Mutations in a nanobody modelled against a class I SAM-dependent methyltransferase

Target, a class I SAM-dependent methyltransferase from Gammaproteobacteria (the sequence may be one domain of it): PYNLLDVGSASGLTLECFANIGIDAWGIENNRHVHAQTPKKWLHRNLLGDVTKLPFEDQSFDVIYDTCLCYVPEDLIDAAIKELYRVTRI
Starting binder, a nanobody: QVQLVESGGGLVRPGGSLRLSCAASGSVSNFYDMGWYRQAPGKQRELVARIPSGDLILYADSVKGRFTISRDNAKNAVYLQMNSLKPEDTAVYYCNAVSVRRGPRDYWGQGTQVTVSS

This is the structural model for those sequences.
């Protein structure tokens, strides 16, 4: 099955939606308060982290679902894009 | 291949303490997140405590102040100190760890039984 990273995953509500259609989904969120609201069922799949320095190895994901790039500060956007490229399989 | 092995479960009277340990077998890299879940008969598995690689430790409300999670990164081990145990803490306790190297994966242990009764 394809795996997916939801970048800016908030409380991880989309993880159940992706799982319902057979996608091996993972989330990453940097806001500690929002992340803490993750349903207990999904806490092991919704990670704390930052898009400018993702904890994953190169080419870890088939699909990136990103809703947070428009919120990344201008001086950090290049680092964020490089990280998204780095972790995507191509 | 990585396997998680829990230990330290057992029978204890109410008010007692137990310390659970979970360690990875084999040669492994450090895990990103580690945690403990539990499942009582007829109930869904629930979070007990989670210790991410960052600073923020998460506890279920029902265990706050009584349970303490910790980890030893050199040993790839996670621990759960359980104090002031109550009969409602009776469950199988499962260790969970997340690896982010070689693609993201989570691992579950086989579980260790904790029974709190007179």

Residues are numbered sequentially along each chain shown, so the binder's numbers may differ from standard antibody schemes. None of the binders described here was made or tested; both the structures and the effects on binding were computed.

The site on the target combined a hydrophobic surface with several charged residues. Trp26, Leu47, Pro55, Phe56 and Phe61 supplied the hydrophobic part, while Arg32, Lys40, Arg45 and Glu57 supplied charge. In the starting design, CDR3 of the binder covered much of this surface. Its Val98 lay against the target's Trp26 and Leu47, Val100 against Pro55 and Phe56, and Pro104 against Trp26, Phe56 and Phe61. Arg101 formed a salt bridge with Glu57, and Asp106 formed one with Arg45. Tyr32 in CDR1 rested on Leu47 and Pro55, and its side chain hydrogen-bonded to the backbone of Leu48. In CDR2, Asp55 paired with Arg32. Framework residues Tyr37, Leu47 and Trp108 completed the contact near the target's His44, Lys40 and Leu43.

The first candidate carried four mutations: Arg50 to His, Gly103 to Asp, Pro104 to Arg and Arg105 to Tyr. Arg50, in CDR2, had contacted the target's Leu43 and His44. In CDR3, Pro104 had sat among Trp26, Phe56 and Phe61, while Gly103 and Arg105 had only grazed Ser60 and Trp26. Together the mutations appeared to impair predicted binding to the target, and the starting design was kept. The model gave no reliable placement for the new side chains. One plausible reason is that a charged arginine suited the hydrophobic surroundings of position 104 poorly.

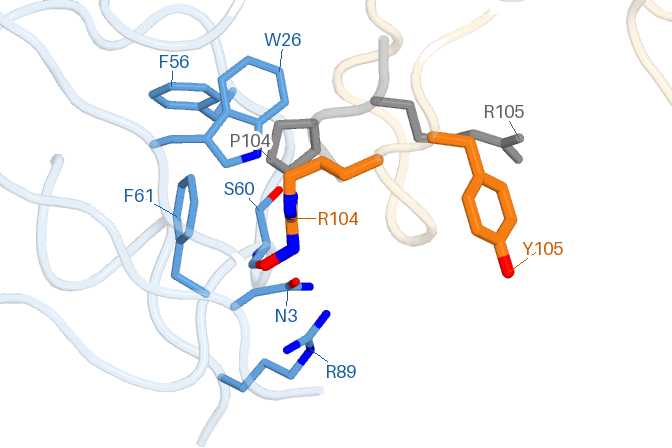
Close-up of Pro104 to Arg and Arg105 to Tyr near the target's Trp26, Phe56 and Phe61, with old side chains gray, new ones orange and target residues blue. Each close-up shows one of several predicted models, with close polar atoms joined by dashes; the text counts only contacts that most of the models share.

The next candidate combined Arg50 to Tyr, Val98 to Leu, Arg102 to Glu and Pro104 to Val. Besides the contacts of Arg50 and Pro104 already described, Val98 had lain against the target's Trp26 and Leu47, and the backbone of Arg102 had hydrogen-bonded to Glu57. Carrying these mutations, the binder was predicted to be weaker than the best design so far, which remained the starting design. The new contacts could not be read with confidence. Glu102 would have brought negative charge close to the target's own Glu57, a likely source of repulsion.

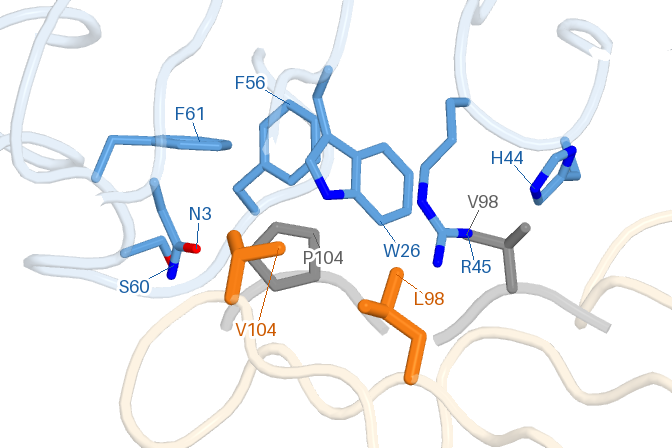
Close-up of Pro104 to Val and Val98 to Leu near the target's Trp26, Phe56 and Phe61.

Two CDR3 mutations followed, again on the starting design: Val98 to Met and Pro104 to Asp. Both original residues had touched the target's Trp26, with Val98 also reaching Leu47 and Pro104 also reaching Phe56 and Phe61. The interface after these mutations was predicted to be less stable, and neither was carried forward. No dependable contacts emerged for either residue. Placing a negative charge among aromatic side chains probably contributed, although the effect of Met98 was not separated from it.

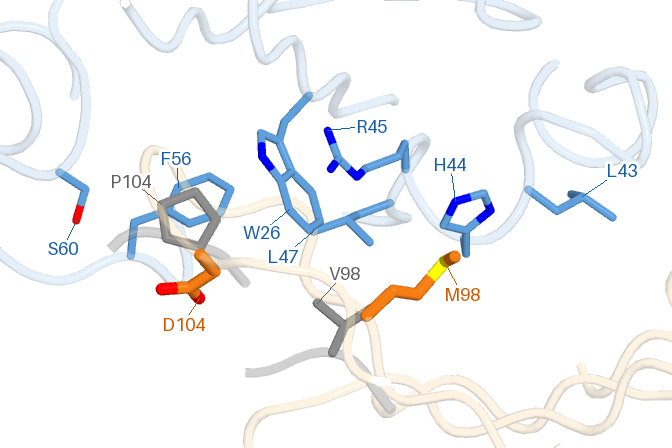
Close-up of Pro104 to Asp and Val98 to Met, the variant laid onto the earlier design's pose, near the target's Trp26, Leu47 and Phe56.

Another candidate paired Pro104 to Leu with Asp106 to Glu. Pro104 had filled the space beside the target's Trp26, Phe56 and Phe61; Asp106 had touched His44 and formed a salt bridge with Arg45. For this target, the pair was predicted to be unfavorable, and the starting design stayed in place. Leucine is hydrophobic and glutamate keeps the negative charge, so loss of character alone does not explain the result. Changes in side-chain size and shape may have mattered, but the modelled pose was too uncertain to show how.

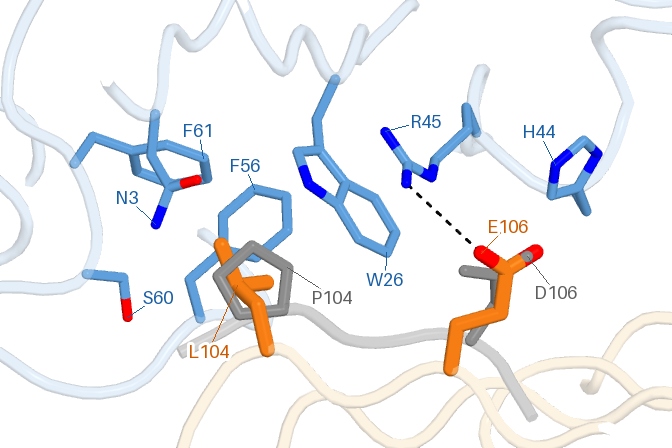
Close-up of Pro104 to Leu and Asp106 to Glu near the target's Trp26, Arg45 and Phe56.

The mutations then moved to CDR1 and CDR2, with Tyr32 to Asp and Arg50 to Pro. Tyr32 had rested on the target's Leu47 and Pro55 while its side chain hydrogen-bonded to the backbone of Leu48; Arg50 had touched Leu43 and His44. The two mutations appeared to impair predicted binding, so the best design so far did not change. Their contacts were left unresolved. Aspartate is smaller than tyrosine and charged, which probably made it a poor replacement against Leu47 and Pro55.

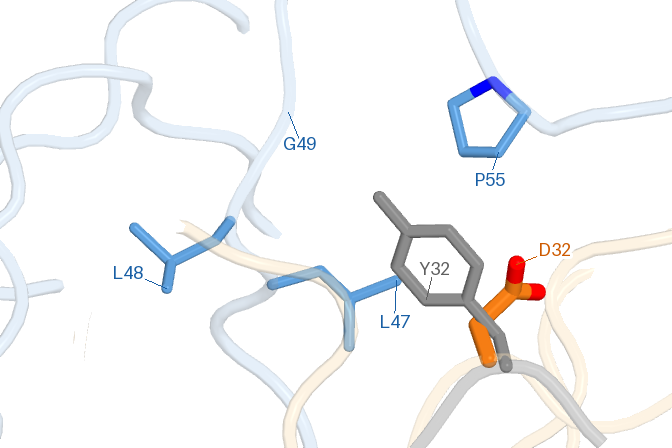
Close-up of Tyr32 to Asp, the variant laid onto the earlier design's pose, near the target's Leu47, Leu48 and Pro55.

Asp33 to Thr, in CDR1, was tried with Pro104 to Arg. Asp33 had made only slight contact with the target's Leu47, whereas Pro104 had been surrounded by Trp26, Phe56 and Phe61. Carrying both mutations, the binder was probably weaker than the best design so far by prediction, and the starting design was retained. The model did not fix the position of either new residue. Arginine's charge again offers a likely reason at position 104, though the candidate did not isolate it from Thr33.

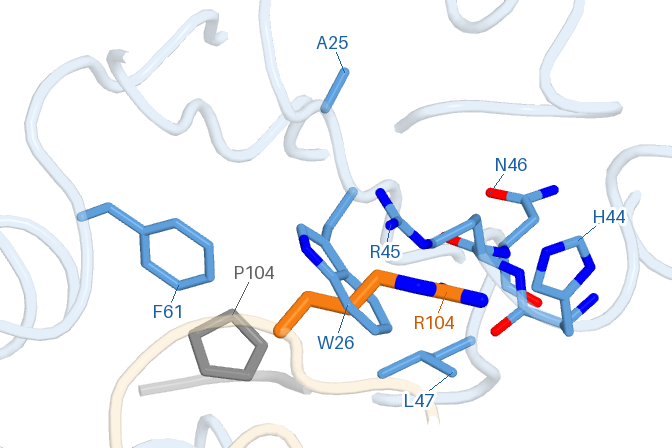
Close-up of Pro104 to Arg, the variant laid onto the earlier design's pose, near the target's Trp26, Leu47 and Phe61.

A further CDR3 candidate carried Val100 to Tyr and Pro104 to Leu. Val100 had lain against the target's Pro55 and Phe56, next to the region covered by Pro104. The interface with these mutations was predicted to be less stable, and the starting design was kept once more. No trustworthy contacts were available to explain it. Tyrosine is much larger than valine and may have been difficult to accommodate there.

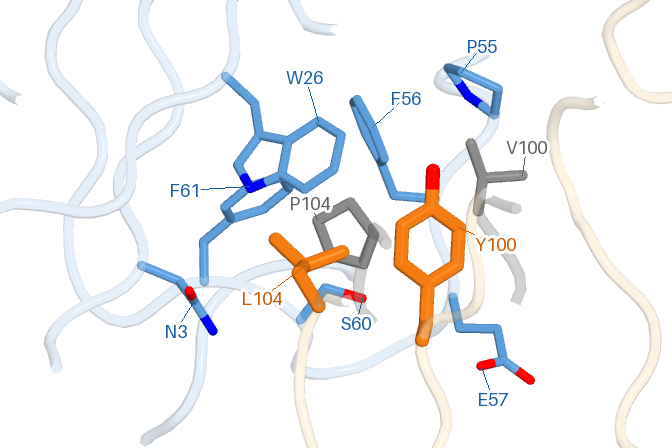
Close-up of Pro104 to Leu and Val100 to Tyr near the target's Pro55, Phe56 and Phe61.

The next candidate spread four mutations across the loops: Tyr32 to Trp, Asp55 to Tyr, Arg101 to Asn and Gly103 to Arg. Tyr32 had made its contacts with Leu47, Leu48 and Pro55 of the target, Asp55 had paired with Arg32, and Arg101 had paired with Glu57. Gly103 had only brushed Ser60. For the target, the set was predicted to be unfavorable, and it was not carried forward. The resulting contacts were unclear. Tyr55 and Asn101 both lacked the charge needed for the original salt bridges, which may have weakened the interface.

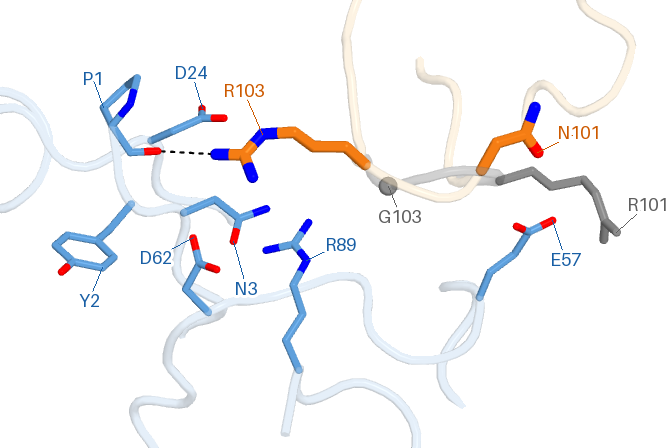
Close-up of Gly103 to Arg and Arg101 to Asn near the target's Asn3, Glu57 and Arg89.

Three CDR2 mutations were then made to the starting design: Pro52 to Asp, Gly54 to Trp and Leu56 to Gly. Pro52 and Gly54 had made no steady contact with the target, while Leu56 had lain against Arg32. Together they appeared to improve predicted binding, and this candidate became the best design so far. Asp52 formed a salt bridge with Arg32 and touched Leu48. Trp54 contacted Asn30, Arg32, Leu48 and Gly49, and its backbone hydrogen-bonded to Arg32. Gly56 kept only slight contact with Arg32, while the side chain of Ser53 gained a hydrogen bond to the backbone of Leu48. The opposite charges of Asp52 and Arg32 probably helped, but the three mutations were not separated.

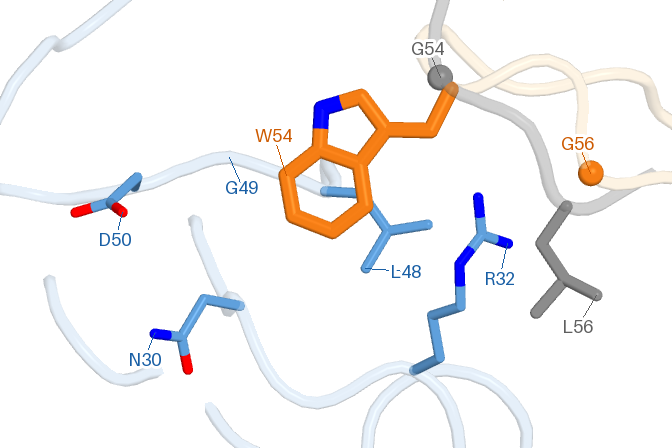
Close-up of Gly54 to Trp and Leu56 to Gly near the target's Asn30, Arg32 and Leu48.

On this new best design, Ser53 to Pro was combined with Pro104 to Met. The side chain of Ser53 had hydrogen-bonded to the backbone of the target's Leu48, and Pro104 still met Trp26, Phe56 and Phe61. Carrying the pair, the binder was predicted to be weaker than the best design so far, and both mutations were dropped. Met104 kept all three of its predecessor's contacts. Pro53, which has no hydroxyl group, lost the hydrogen bond, and some contacts of Asp52 and Trp54 disappeared. Arg50 and Val98 gained contacts, so the contacts alone do not settle which change mattered.

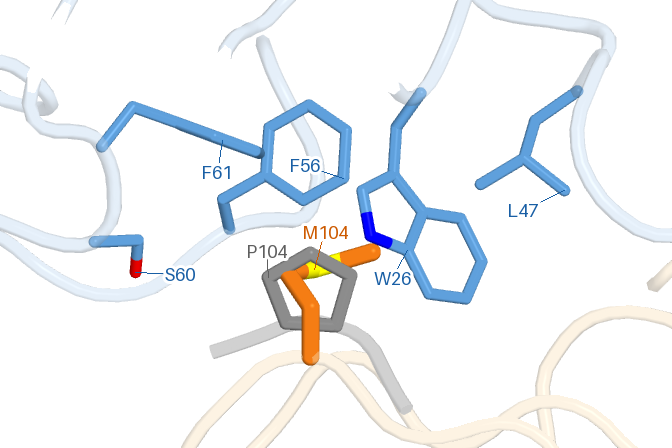
Close-up of Pro104 to Met near the target's Trp26, Phe56 and Phe61.

Gly56 to Trp and Val98 to Ala came next. Gly56 had made slight contact with the target's Arg32, and Val98 had lain against Trp26. The interface was predicted to be far less stable with these mutations, and the best design so far was unchanged. The model did not resolve the new contacts. Alanine's smaller side chain would be expected to cover less of Trp26, although bulky Trp56 may have contributed as well.

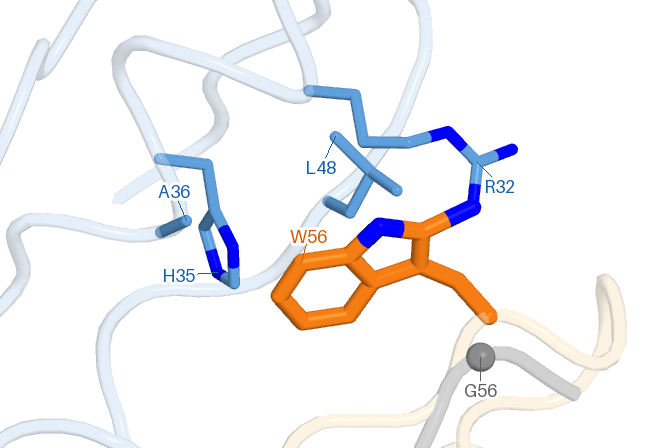
Close-up of Gly56 to Trp near the target's Arg32, His35 and Leu48.

Another candidate carried Tyr32 to Thr, Ser53 to Asn and Val100 to Ala. Tyr32 had covered the target's Leu47, Leu48 and Pro55, Val100 had covered Pro55 and Phe56, and Ser53 had hydrogen-bonded to the backbone of Leu48. For the target, this combination was predicted to be highly unfavorable, and none of it was retained. No contacts could be assigned securely. Thr32 and Ala100 are both smaller than the residues they replaced, so reduced hydrophobic coverage is a likely reason.

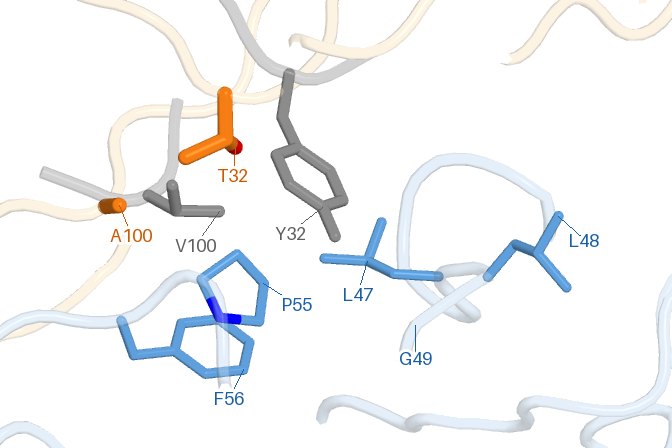
Close-up of Tyr32 to Thr and Val100 to Ala near the target's Leu47, Pro55 and Phe56.

Gly103 to Pro and Arg105 to His were then introduced in CDR3. The original residues had made only marginal contact with the target, Gly103 at Ser60 and Arg105 at Trp26. The pair appeared to improve predicted binding and was carried forward in a new best design. Pro103 made no steady contact, and His105 still only skimmed Trp26. Elsewhere, Val98 gained contact with His44 and Leu47, and Arg102 with Glu57, while Ser53 lost its hydrogen bond and Asp106 its contact with Trp26. Proline restricts backbone motion and may have steadied the loop, but this remains an inference.

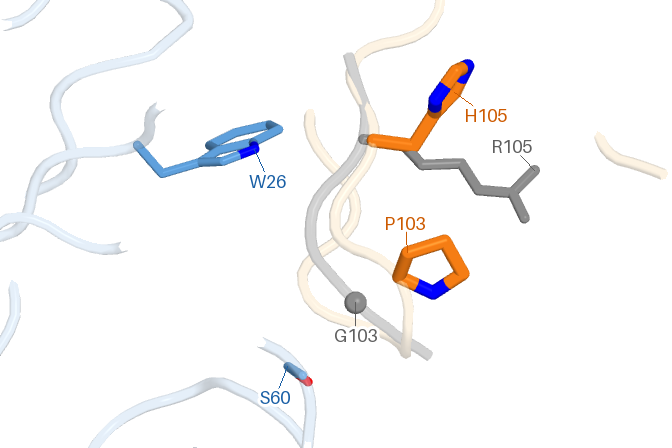
Close-up of Arg105 to His and Gly103 to Pro near the target's Trp26 and Ser60.

Gly56 to Leu, Leu58 to Phe and Asp106 to Ile were tested on that design. Gly56 had barely reached the target's Arg32, Leu58 in CDR2 had touched Lys40 and Leu43, and Asp106 had paired with Arg45 beside His44. Carrying these mutations, the binder was predicted to be far weaker than the best design so far, which was retained. Leu56 made slight contact with Arg32 and Leu48, Phe58 shifted to His35 and Ala36, and Ile106 touched Trp26, His44 and Arg45. The uncharged isoleucine could not form the salt bridge with Arg45, and Asp52 also lost its salt bridge with Arg32. These losses probably outweighed the new contacts.

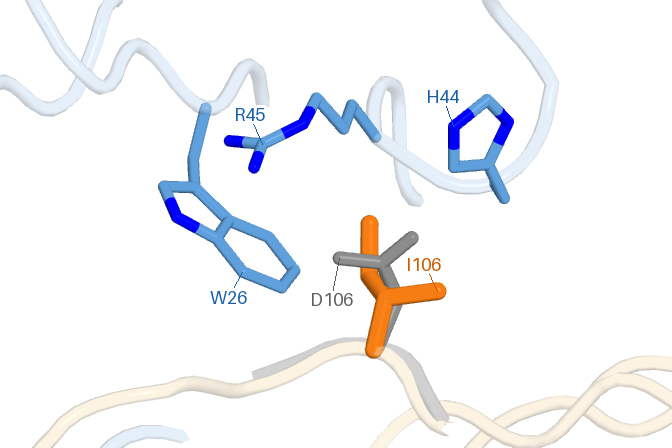
Close-up of Asp106 to Ile near the target's Trp26, His44 and Arg45.

The next candidate returned four positions to their starting residues: Asp52 to Pro, Trp54 to Gly, Gly56 to Leu and His105 to Arg. Asp52 had paired with the target's Arg32, Trp54 had covered Asn30, Arg32, Leu48 and Gly49, and Gly56 and His105 had made little contact. The interface was predicted to be less stable, so the best design so far kept its own residues. Pro52 and Gly54 made no steady contact, Leu56 touched Arg32 and Leu48, and Arg105 remained at the edge of Trp26. Loss of the charge pairing at Arg32 and of the broad tryptophan surface probably contributed.

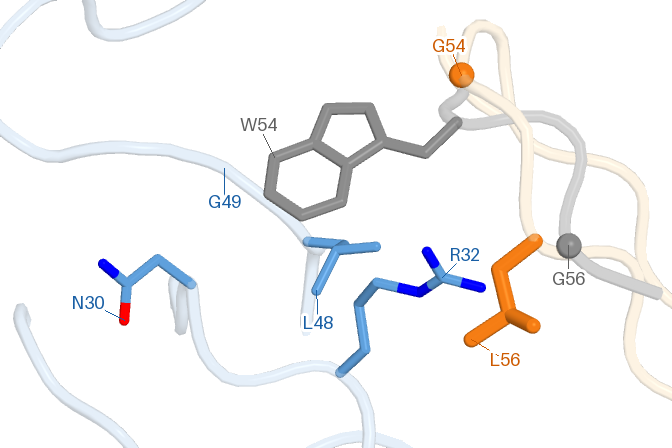
Close-up of Trp54 to Gly and Gly56 to Leu near the target's Asn30, Arg32 and Leu48.

Tyr32 to Asn was then combined with Val100 to Gly. Tyr32 had contacted the target's Leu47, Leu48 and Pro55, and Val100 had contacted Pro55 and Phe56. Together these mutations appeared to impair predicted binding severely, and they were rejected. The pose gave no firm view of either residue. Asparagine is polar and lacks an aromatic ring, while glycine has no side chain to cover the hydrophobic surface, so lost coverage is again likely.

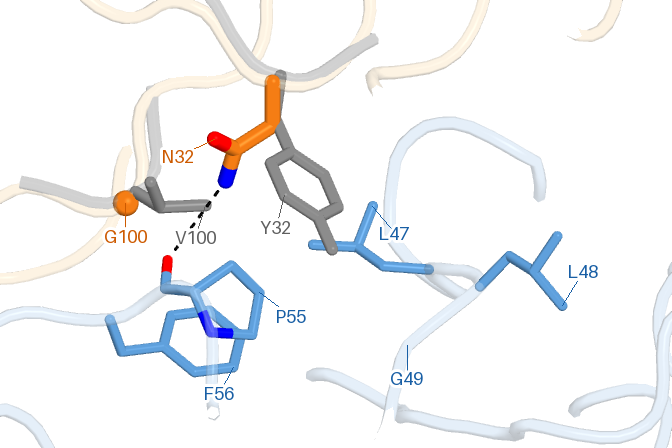
Close-up of Tyr32 to Asn and Val100 to Gly near the target's Leu47, Pro55 and Phe56.

A broader candidate carried Asp52 to Val, Trp54 to Tyr, Val100 to Lys and Arg101 to Lys. Asp52 had paired with the target's Arg32, Trp54 had spread across Asn30, Arg32, Leu48 and Gly49, Val100 had met Pro55 and Phe56, and Arg101 had paired with Glu57. For this target, the set was predicted to be strongly unfavorable, leaving the best design so far unchanged. Its contacts were not defined reliably. Val52 could not replace the charge pairing with Arg32, a plausible part of the loss, but the four mutations were not separated.

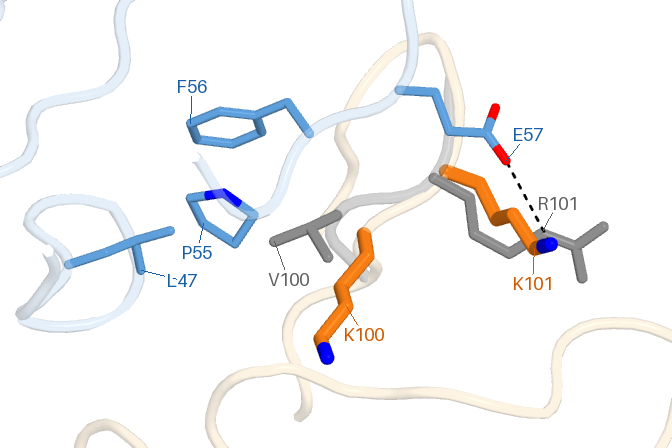
Close-up of Val100 to Lys and Arg101 to Lys near the target's Pro55, Phe56 and Glu57.

Ser53 to Ala, Trp54 to Tyr, Asn96 to Tyr and His105 to Arg formed the following candidate. Ser53 now only grazed the target's Leu48, and Asn96, in CDR3, only grazed His44. Trp54 had its wide set of contacts, and His105 lay at the edge of Trp26. Carrying these mutations, the binder was predicted to be stronger than the best design so far and replaced it. Tyr54 kept contact with Leu48 alone, Ala53 made none, and Arg105 stayed near Trp26. Tyr96 settled against His44, and the side chain of Tyr37 hydrogen-bonded to the backbone of Lys40. Arg50, Asp52 and Val98 each lost a contact. The larger aromatic surface at position 96 may have helped, although no single mutation was isolated.

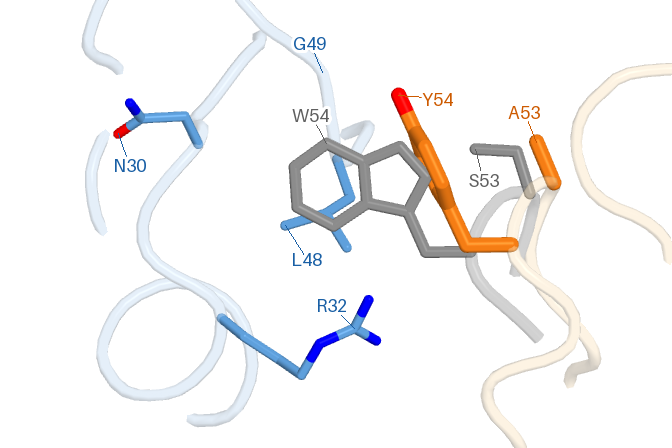
Close-up of Trp54 to Tyr and Ser53 to Ala near the target's Asn30, Arg32 and Leu48.

Tyr96 to Asn and Val100 to Thr were tried on this latest design. Tyr96 had rested against the target's His44, and Val100 against Pro55 and Phe56. The interface was predicted to be about as stable as before, and the mutations were not carried forward. Asn96 made only slight contact with His44. Thr100 kept both contacts of valine, and its side chain added a hydrogen bond to the backbone of Pro55. Arg50 gained contacts with Leu43 and His44, while Tyr37 and Asp106 each lost one. Gains and losses may have offset each other.

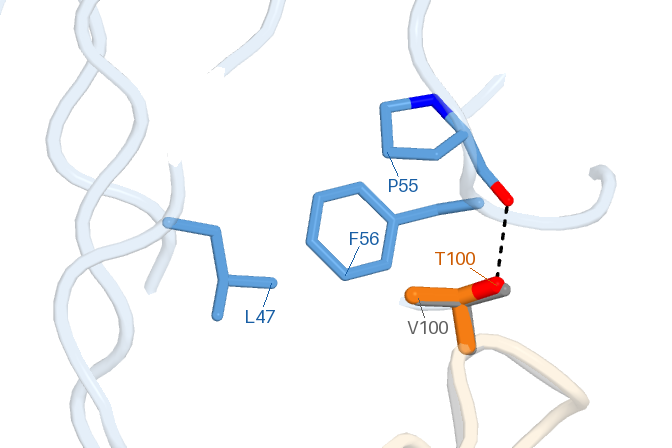
Close-up of Val100 to Thr near the target's Leu47, Pro55 and Phe56.

The best design overall was therefore the one carrying Ala53, Tyr54, Tyr96 and Arg105, together with the earlier Asp52, Gly56 and Pro103. It was predicted to be a far stronger binder than the starting design, with moderate confidence in its modelled interface.

Final binder: QVQLVESGGGLVRPGGSLRLSCAASGSVSNFYDMGWYRQAPGKQRELVARIDAYDGILYADSVKGRFTISRDNAKNAVYLQMNSLKPEDTAVYYCYAVSVRRPPRDYWGQGTQVTVSS

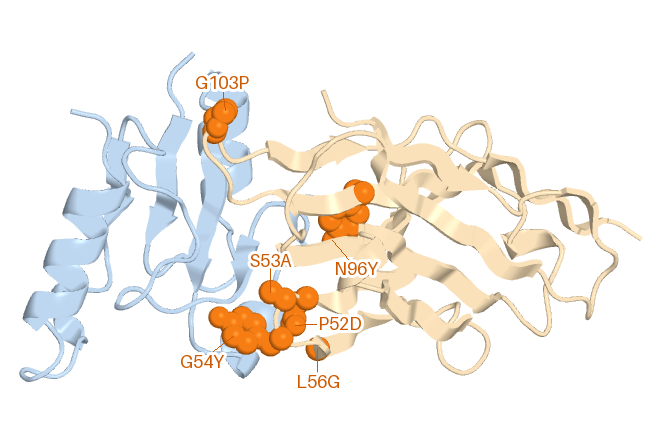
The whole final complex, with the target pale blue, the binder pale orange, and the side chains that differ from the starting design shown as orange spheres.

Taken together, the predictions favor a binder that covers the target's hydrophobic surface closely and places charge only where it finds a partner. Tyr32 suits Leu47, Leu48 and Pro55: aspartate, tryptophan, threonine and asparagine all appeared in weaker candidates, though always alongside other mutations. Pro104 suits Trp26, Phe56 and Phe61, and none of its charged or hydrophobic replacements was in a candidate that improved. Val98 is best kept, since leucine, methionine and alanine all came with losses. At position 100, valine or threonine is favored beside Pro55 and Phe56, whereas tyrosine, alanine, glycine and lysine accompanied weaker predictions.

For charge, the predictions favor Asp52 facing Arg32, Arg101 facing Glu57 and Asp106 facing Arg45. Even the charge-preserving changes, Arg101 to Lys and Asp106 to Glu, occurred only in weaker combinations. An aromatic residue at position 54 with glycine at 56 is also favored as part of the CDR2 set, but their separate effects are unknown. Pro103 is favored within its pair, without a direct contact to explain it. Positions 96 and 105 look more tolerant: tyrosine or asparagine at 96, and arginine or histidine at 105, all occurred in strong candidates. The main things to avoid are charged residues at position 104, loss of side-chain coverage at 32 and 100, and loss of the charged partners for Arg32, Glu57 and Arg45.